Engineer: The target is a YdhG-like domain-containing protein from Sphingobacteriaceae, possibly just one domain of it: MKTDFIEIFQTIRAVLQPYATLGFSNRINSETTYDLWSDKNVVIDGEKRNELYFAAVMIHKGHVGFYYMPVYAEPEMKRIFDPSLLKLLKGKSCFHIKKLDDALLGHIENALAEGYRLYKEKAWV

The starting binder is a nanobody of 123 residues: EVQLLESGGGEVQPGGSLRLSCAASGFTFGYYAMSWYRQAPGKQREWVSVIDDDGDTDYAESVKGRFTISRDNAKNTLYLQMSSLRAEDTAVYYCAKHGMPPADKDDEDYAYWGQGTLVTVKP

Predicted structure:
């Protein structure tokens, strides 16, 4: 069980980093922020976009934020998430992580894999 | 280089109205949530309102029913229509770009904001 926000951040960043080789760009890589963006031109709900983030992790004062665009871009993704991860979702696309165990990390890893599969199927990456 | 230029502040009588504007440049405006924040003298900055990329809005309880946030993506401009103004609304108002779409008022995500515009509601 990790409760140190630096440790939680570094652990989640480590599972995000391989995706930078799968068609995503990293725009911020710092001690407190790591993000992954697609630079593809896409159409979502009839609107053209020339960028779409995929995931990010940031240290905040009261939690580590795990940002995960697929849960907002495709609301049906909520149906396949474990309830322990889904309950941490605050607002549209940010999960508030205060404690990280191996089970929750596994749920994050699965969400990333399924989100990436969705992005590839929709040609968003 | 994100630029956010607020305008429309001034002095107003209690019960009066003002419309604030924020001209945005340096990013694809329509992709990001935008917020208004305010800071009264001697107080911490507080969130006022947010509008997301879909046009969905949310408001702090203290301004609900009196303030309306809107955006014009063709003009890269964010607005705050303020009505029924009270002395406690006196503050510098800041336009803010959220770092991660979509907006969430509970997120302390990376935000960029401008220099602010002063609203003074007379006693």
């Amino acid at each position: 069980m990790k409760t140190d926000f630096i440790e939680i951040f570094q652990t989640i960043r480590a599972v995000l980093q391989p995706y930078a080789t799968l068609g995503f760009s990293n725009r911020i890589n710092s001690e407190t922020t790591y993000d992954l963006w697609s630079d593809k031109n896409v159409v979502i709900d009839g609107e053209k976009r020339n960028e779409l983030y995929f995931a990010a992790v940031m240290i905040h004062k009261g939690h580590v934020g795990f940002y995960y665009m697929p849960v907002y871009a495709e609301p049906e993704m909520k149906r396949i998430f474990d309830p322990s991860l889904l309950k941490l979702l605050k607002g549209k696309s940010c999960f508030h992580i205060k404690k990280l165990d191996d089970a929750l990390l596994g749920h994050i890893e699965n969400a990333l894999a399924e989100g990436y599969r969705l992005y590839k199927e929709k040609a968003w990456v | 280089e994100v630029q956010l230029l607020e305008s429309g502040g001034g002095e107003v009588q209690p019960g009066g109205s003002l419309r604030l504007s924020c001209a945005a440049s340096g990013f694809t405006f329509g992709y990001y949530a935008m917020s208004w924040y305010r800071q009264a003298p001697g107080k911490q900055r507080e969130w006022v309102s947010v509008i997301d990329d879909d046009g969905d809005t949310d408001y702090a309880e203290s301004v609900k029913g009196r303030f309306t946030i809107s955006r014009d993506n063709a003009k890269n401009t964010l607005y705050l229509q303020m009505s029924s103004l009270r002395a406690e609304d006196t503050a510098v108002y800041y336009c803010a770009k959220h770092g991660m779409p979509p907006a969430d008022k509970d997120d302390e995500d990376y935000a960029y904001w401008g220099q602010g515009t002063l609203v003074t509601v007379k006693p």

How does it sit on the target?

Analyst: Every structure and binding effect here comes from computation rather than measurement. Numbering runs sequentially along each chain, with no antibody scheme.

In the binder's CDR3, M100 and P101 lie against target W37 and Y53, with M100 also reaching M58 and Y67. Binder P102 rests on target M69, Y72 and K92, while binder D107 and E108 hydrogen-bond around target H96, H60 and K61. In CDR1, Y31 leans on target R49 and bonds to the backbone of K48, and Y32 bonds to target E51. In CDR2, D52 forms a salt bridge with target K92. This is our first baseline, the best design so far against which each candidate is judged.

Engineer: Does the D54F+D109L candidate bind less well than the baseline?

Analyst: Yes, it is predicted to bind less well. Binder D54 has no lasting contact, and D109 only grazes target M58, H60 and Y67. With both acids replaced by hydrophobic side chains, the binder cannot be placed reliably, and neither swap can be singled out.

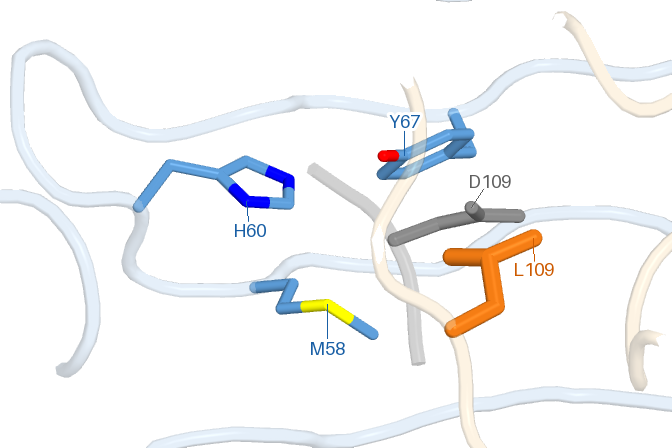
D109L beside target M58, H60 and Y67, with the old side chain gray, the new one orange and target residues blue. The close-ups each come from a single predicted structure, whose polar contacts are dashed; the text counts only contacts that most of the models share.

Engineer: What is the expected affinity change for K105E?

Analyst: A predicted decrease. The swap reverses a charge in CDR3 and leaves the pose uncertain. Since K105 has no regular partner on the target, the contacts don't explain the loss.

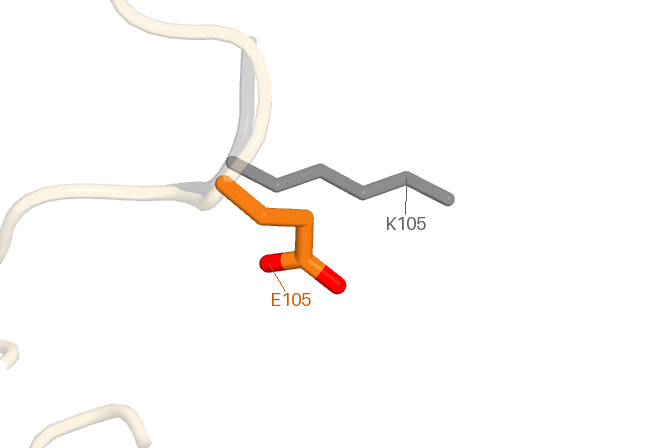
K105E, with no target residue near enough to draw.

Engineer: Is the nanobody a worse binder after D109E+A111L?

Analyst: Yes, its modelled binding is worse. D109 sits at the fringe of target M58, H60 and Y67, and binder A111 makes no persistent contact. Both CDR3 side chains grow, which might disturb the loop, but there is no dependable pose to confirm that or separate the swaps.

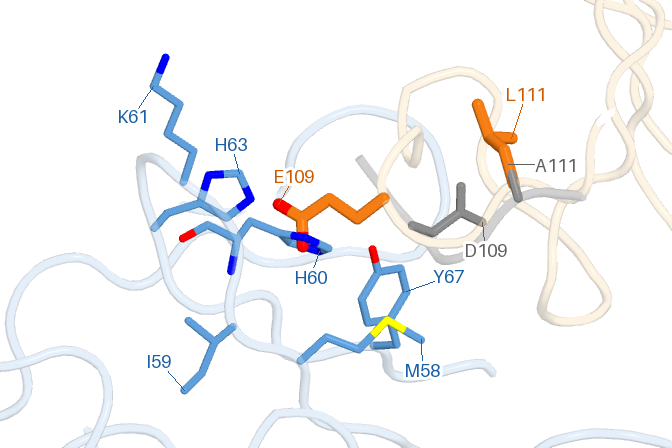
D109E+A111L laid onto the earlier pose, near target M58, H60 and Y67.

Engineer: What does D52N do to the strength of the complex?

Analyst: It is predicted to strengthen it. This CDR2 position gives up its salt bridge to target K92, but the neutral asparagine still lies against the lysine, and binder D56 takes over the bridge. Elsewhere, binder Y31 moves its backbone bond from target K48 to Y53, binder Y32 settles against target E51, and binder M100 leaves target M58. Perhaps K92 is better served by D56 without another acid nearby. D52N joins the baseline.

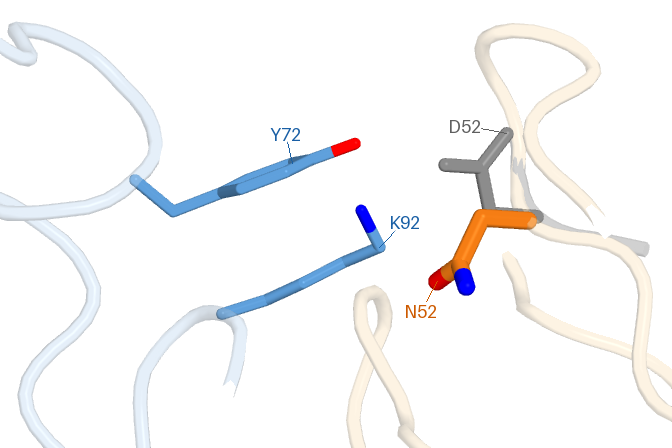
D52N with target Y72 and K92.

Engineer: How do you rate M100R as a change to binding?

Analyst: Most likely beneficial, by the prediction. In CDR3, methionine touches target Y53 and Y67; arginine keeps both and adds M58. Its long chain and flat charged tip plausibly suit this aromatic patch, even though binder P101 loses target W37 and binder Y110 loses target I28 and M58. The baseline is now D52N+M100R.

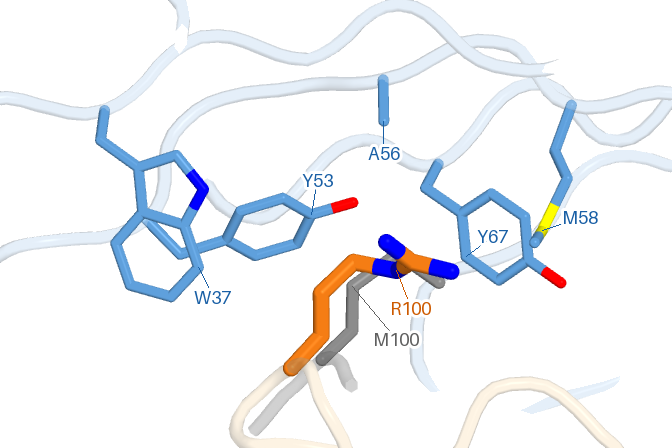
M100R among target W37, Y53, M58 and Y67.

Engineer: How does D104W compare with that baseline?

Analyst: It probably underperforms, and the computed gap is large. D104 in CDR3 fits against target G91 and hydrogen-bonds to the backbone of K92. A bulky indole may be unable to reproduce that close polar fit, though the candidate has no trustworthy pose to inspect.

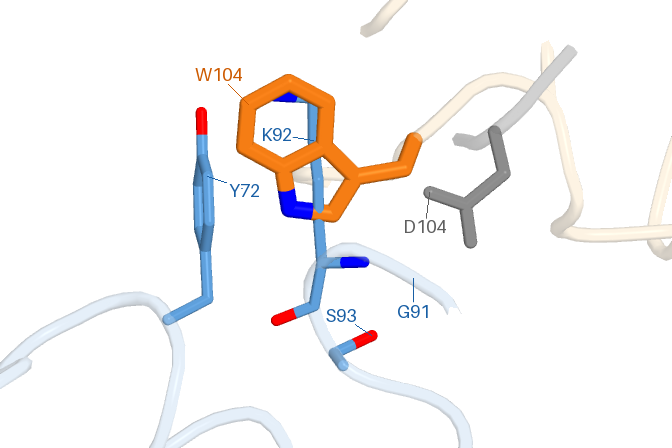
D104W laid onto the earlier pose, near target G91, K92 and S93.

Engineer: Does D53R bind less well than the baseline?

Analyst: Yes, far less well in the prediction. Binder D53, in CDR2, lies against target Y72 and hydrogen-bonds to it. With arginine, no clear placement emerges. A positive charge may be unwelcome so near target R49.

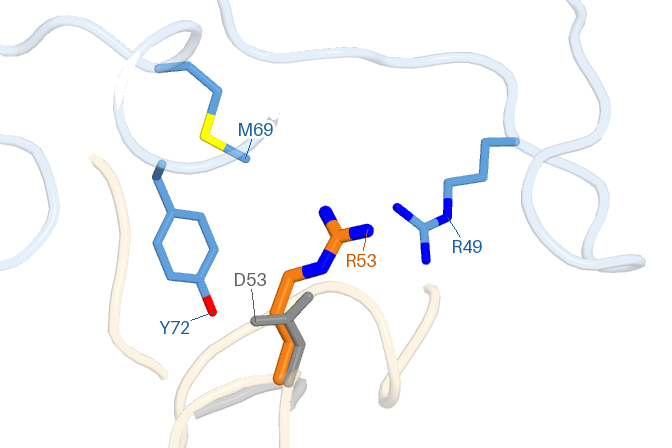
D53R laid onto the earlier pose, near target R49, M69 and Y72.

Engineer: What affinity change is expected for D109T?

Analyst: None to speak of is predicted. Threonine touches target M58 as the aspartate does, and binder Y110 regains target I28. The charge at this CDR3 position seems dispensable, but with no gain the baseline keeps D109.

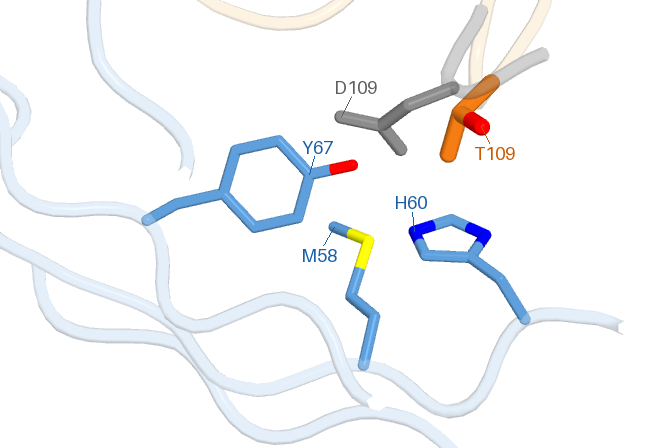
D109T beside target M58, H60 and Y67.

Engineer: Is the binder worse after Y32R?

Analyst: Yes, it is computed to bind worse. The CDR1 tyrosine rests on target W37 and E51 and hydrogen-bonds to E51. Arginine still touches W37 and forms a salt bridge with E51, but it also comes close to target R27. Repulsion between those positive charges may outweigh the new bridge.

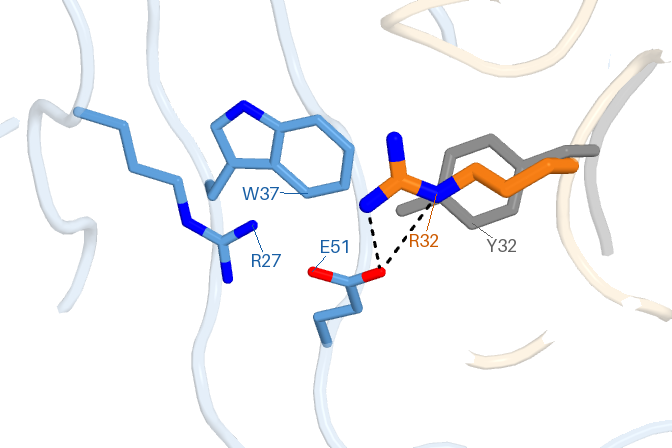
Y32R with target R27, W37 and E51.

Engineer: What does Y31T do to the strength of the complex?

Analyst: It weakens the modelled complex. Y31 in CDR1 lies along target R49 and bonds to the backbone of target Y53, whereas threonine only brushes R49 and E51. Binder T28, D53 and D54 pick up contacts with target N50, R49 and Y72 respectively, apparently too little to replace the tyrosine's reach.

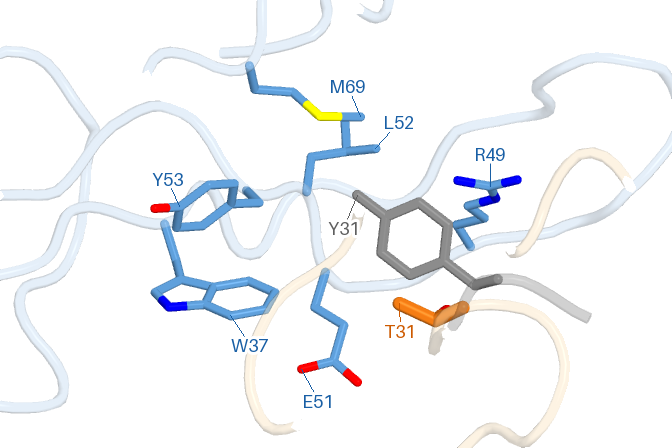
Y31T near target R49, E51 and Y53.

Engineer: And how do you rate Y31G?

Analyst: Harmful, most likely, with a large predicted loss. Glycine has no side chain to cover target R49 or reach the Y53 backbone, and the pose becomes uncertain. It may also make CDR1 more flexible.

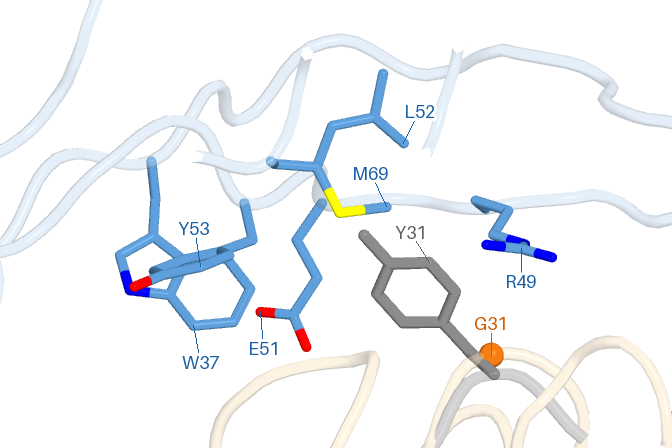
Y31G near target W37, R49 and Y53.

Engineer: How does R100Y+D104W fare against the baseline?

Analyst: It is expected to underperform. Binder Y100 keeps target Y53 and M58, loses Y67, and gains W37 and a hydrogen bond to D35. Binder W104 touches target G91 and K92 but lacks the aspartate's backbone bond. D104W alone does worse still, so the tyrosine may soften its cost, but that doesn't tell us how R100Y would do alone. The baseline stays D52N+M100R.

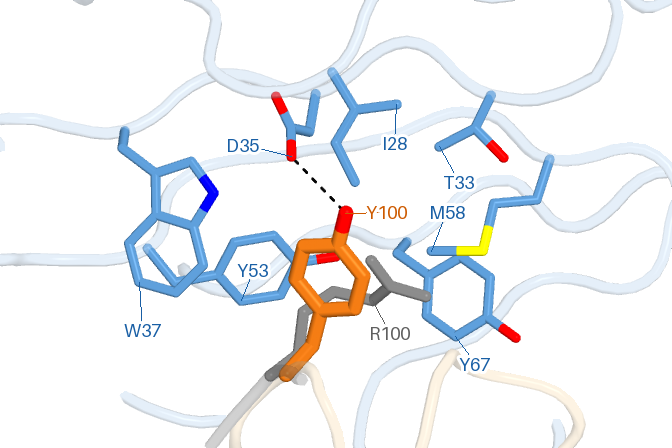
R100Y among target D35, W37, Y53, M58 and Y67.

Engineer: Does D53F+P102D bind less well than the baseline?

Analyst: No, it is predicted to bind better. In CDR2, F53 trades a hydrogen bond to target Y72 for broader contact across R49, M69 and Y72. In CDR3, D102 gives up proline's contact with target M69, keeps Y72 and K92, and hydrogen-bonds to both the side chain and backbone of S93.

The pose shifts too. Binder D54, D106 and Y110 gain target Y72, H63 and M58 respectively, while binder N52 leaves target K92 and binder D104 loses its hold on target G91 and K92. A ring on a largely hydrophobic patch and an acid beside hydrogen-bond donors both make chemical sense, but neither can take the credit alone. Both enter the baseline.

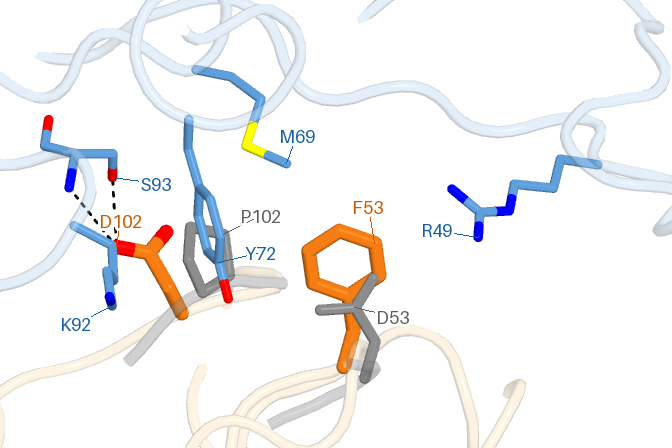
D53F+P102D with target R49, M69, Y72, K92 and S93.

Engineer: What is the expected affinity change for G30N?

Analyst: A computed increase. Glycine at this CDR1 position has no consistent contact, while asparagine hydrogen-bonds to target E47 and R49. An amide can both donate and accept, which probably suits this neighbouring acid and base. G30N is carried forward.

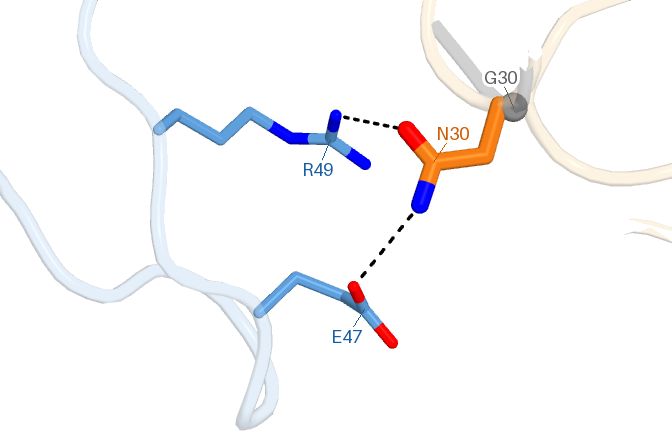
G30N with target E47 and R49.

Engineer: Is the binder worse after P101L?

Analyst: Yes, its predicted binding is much worse. Proline in CDR3 sits on target Y53 and M69, and leucine adds M58 and Y67. However, the pose moves. Binder N30 loses its bonds to target E47 and R49, and binder N52 its bond to target Y72, although binder T28 gains target E51. Proline may hold the loop in a shape that lets the other loops engage, so extra local contact is a poor trade.

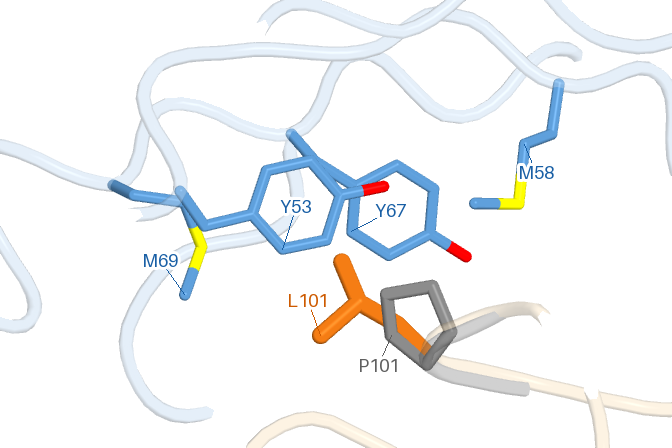
P101L, with the old binder laid onto the new pose, near target Y53, M58, Y67 and M69.

Engineer: What does N52D do to the complex's strength?

Analyst: It is predicted to weaken it. In this baseline, binder N52 touches target Y72 and hydrogen-bonds to it, while the restored aspartate only skims K92. Binder D54 gains a salt bridge to that lysine, but binder D102 and D107 lose packing against target Y72 and Y67 respectively. The amide is thus favored in both settings, perhaps because this part of the binder is already crowded with acids.

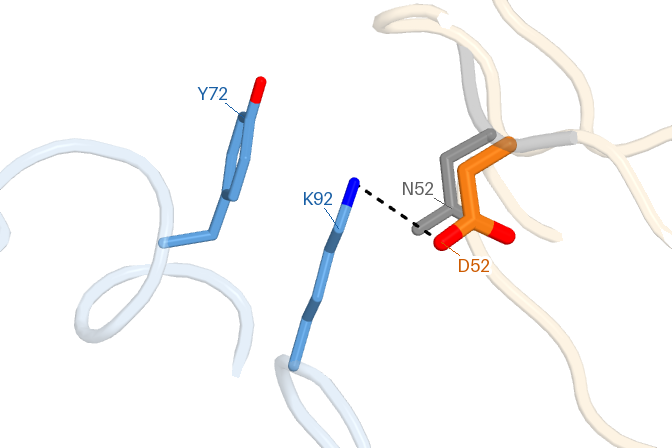
N52D with target Y72 and K92.

Engineer: How do you rate Y31N?

Analyst: Very harmful, most likely, on the computed result. Binder Y31 now nestles among target W37, R49, E51 and L52 and bonds to the Y53 backbone. Asparagine instead hydrogen-bonds to R49 and E51. Binder T28, Y32 and F53 gain contacts, but binder N30, D102 and D104 lose links to target R49, K92 and H96 respectively. As with threonine and glycine, a smaller residue seems unable to fill the ring's place.

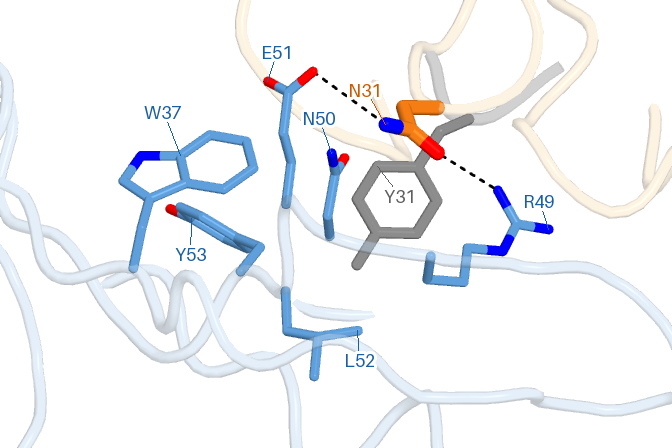
Y31N among target W37, R49, E51, L52 and Y53.

Engineer: Which design comes out best overall?

Analyst: G30N+D52N+D53F+M100R+P102D, which is predicted to bind far better than the start, with a confidently modelled interface: EVQLLESGGGEVQPGGSLRLSCAASGFTFNYYAMSWYRQAPGKQREWVSVINFDGDTDYAESVKGRFTISRDNAKNTLYLQMSSLRAEDTAVYYCAKHGRPDADKDDEDYAYWGQGTLVTVKP

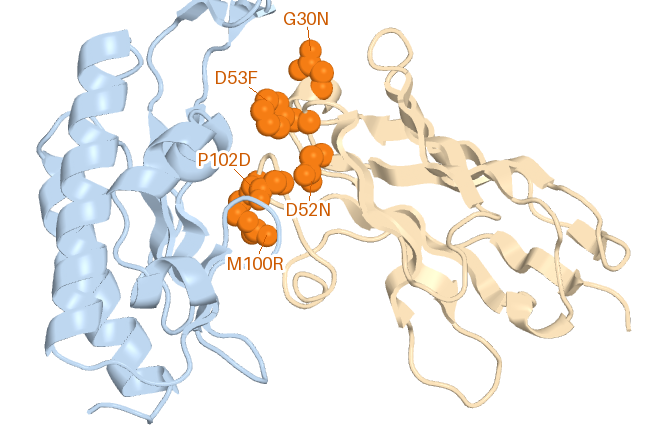
The whole final complex, with the target pale blue, the binder pale orange and the side chains that differ from the start as orange spheres.

Engineer: So what does this target want from a binder?

Analyst: The predictions favor aromatic contact supported by well-placed hydrogen bonds. In CDR1, that means tyrosines at 31 and 32 for the target surface around W37, R49 and E51, and an amide at 30 for target E47 and R49. In CDR2, they favor neutral N52 against target Y72, with binder D56 supplying the salt bridge to target K92.

In CDR3, they favor arginine at 100 across target Y53, M58 and Y67, proline at 101, and aspartate at 104, which ends up bonded to target H96. Binder F53 on target M69 and Y72, and binder D102 at target S93, are supported as a pair.

They argue against shrinking binder Y31, restoring the acid at 52, placing arginine at 32 or 53 near the target's own arginines, and putting leucine at 101 or tryptophan at 104. Binder position 109 tolerates threonine, but K105E suggests that even a residue with no lasting contact is not necessarily free to change.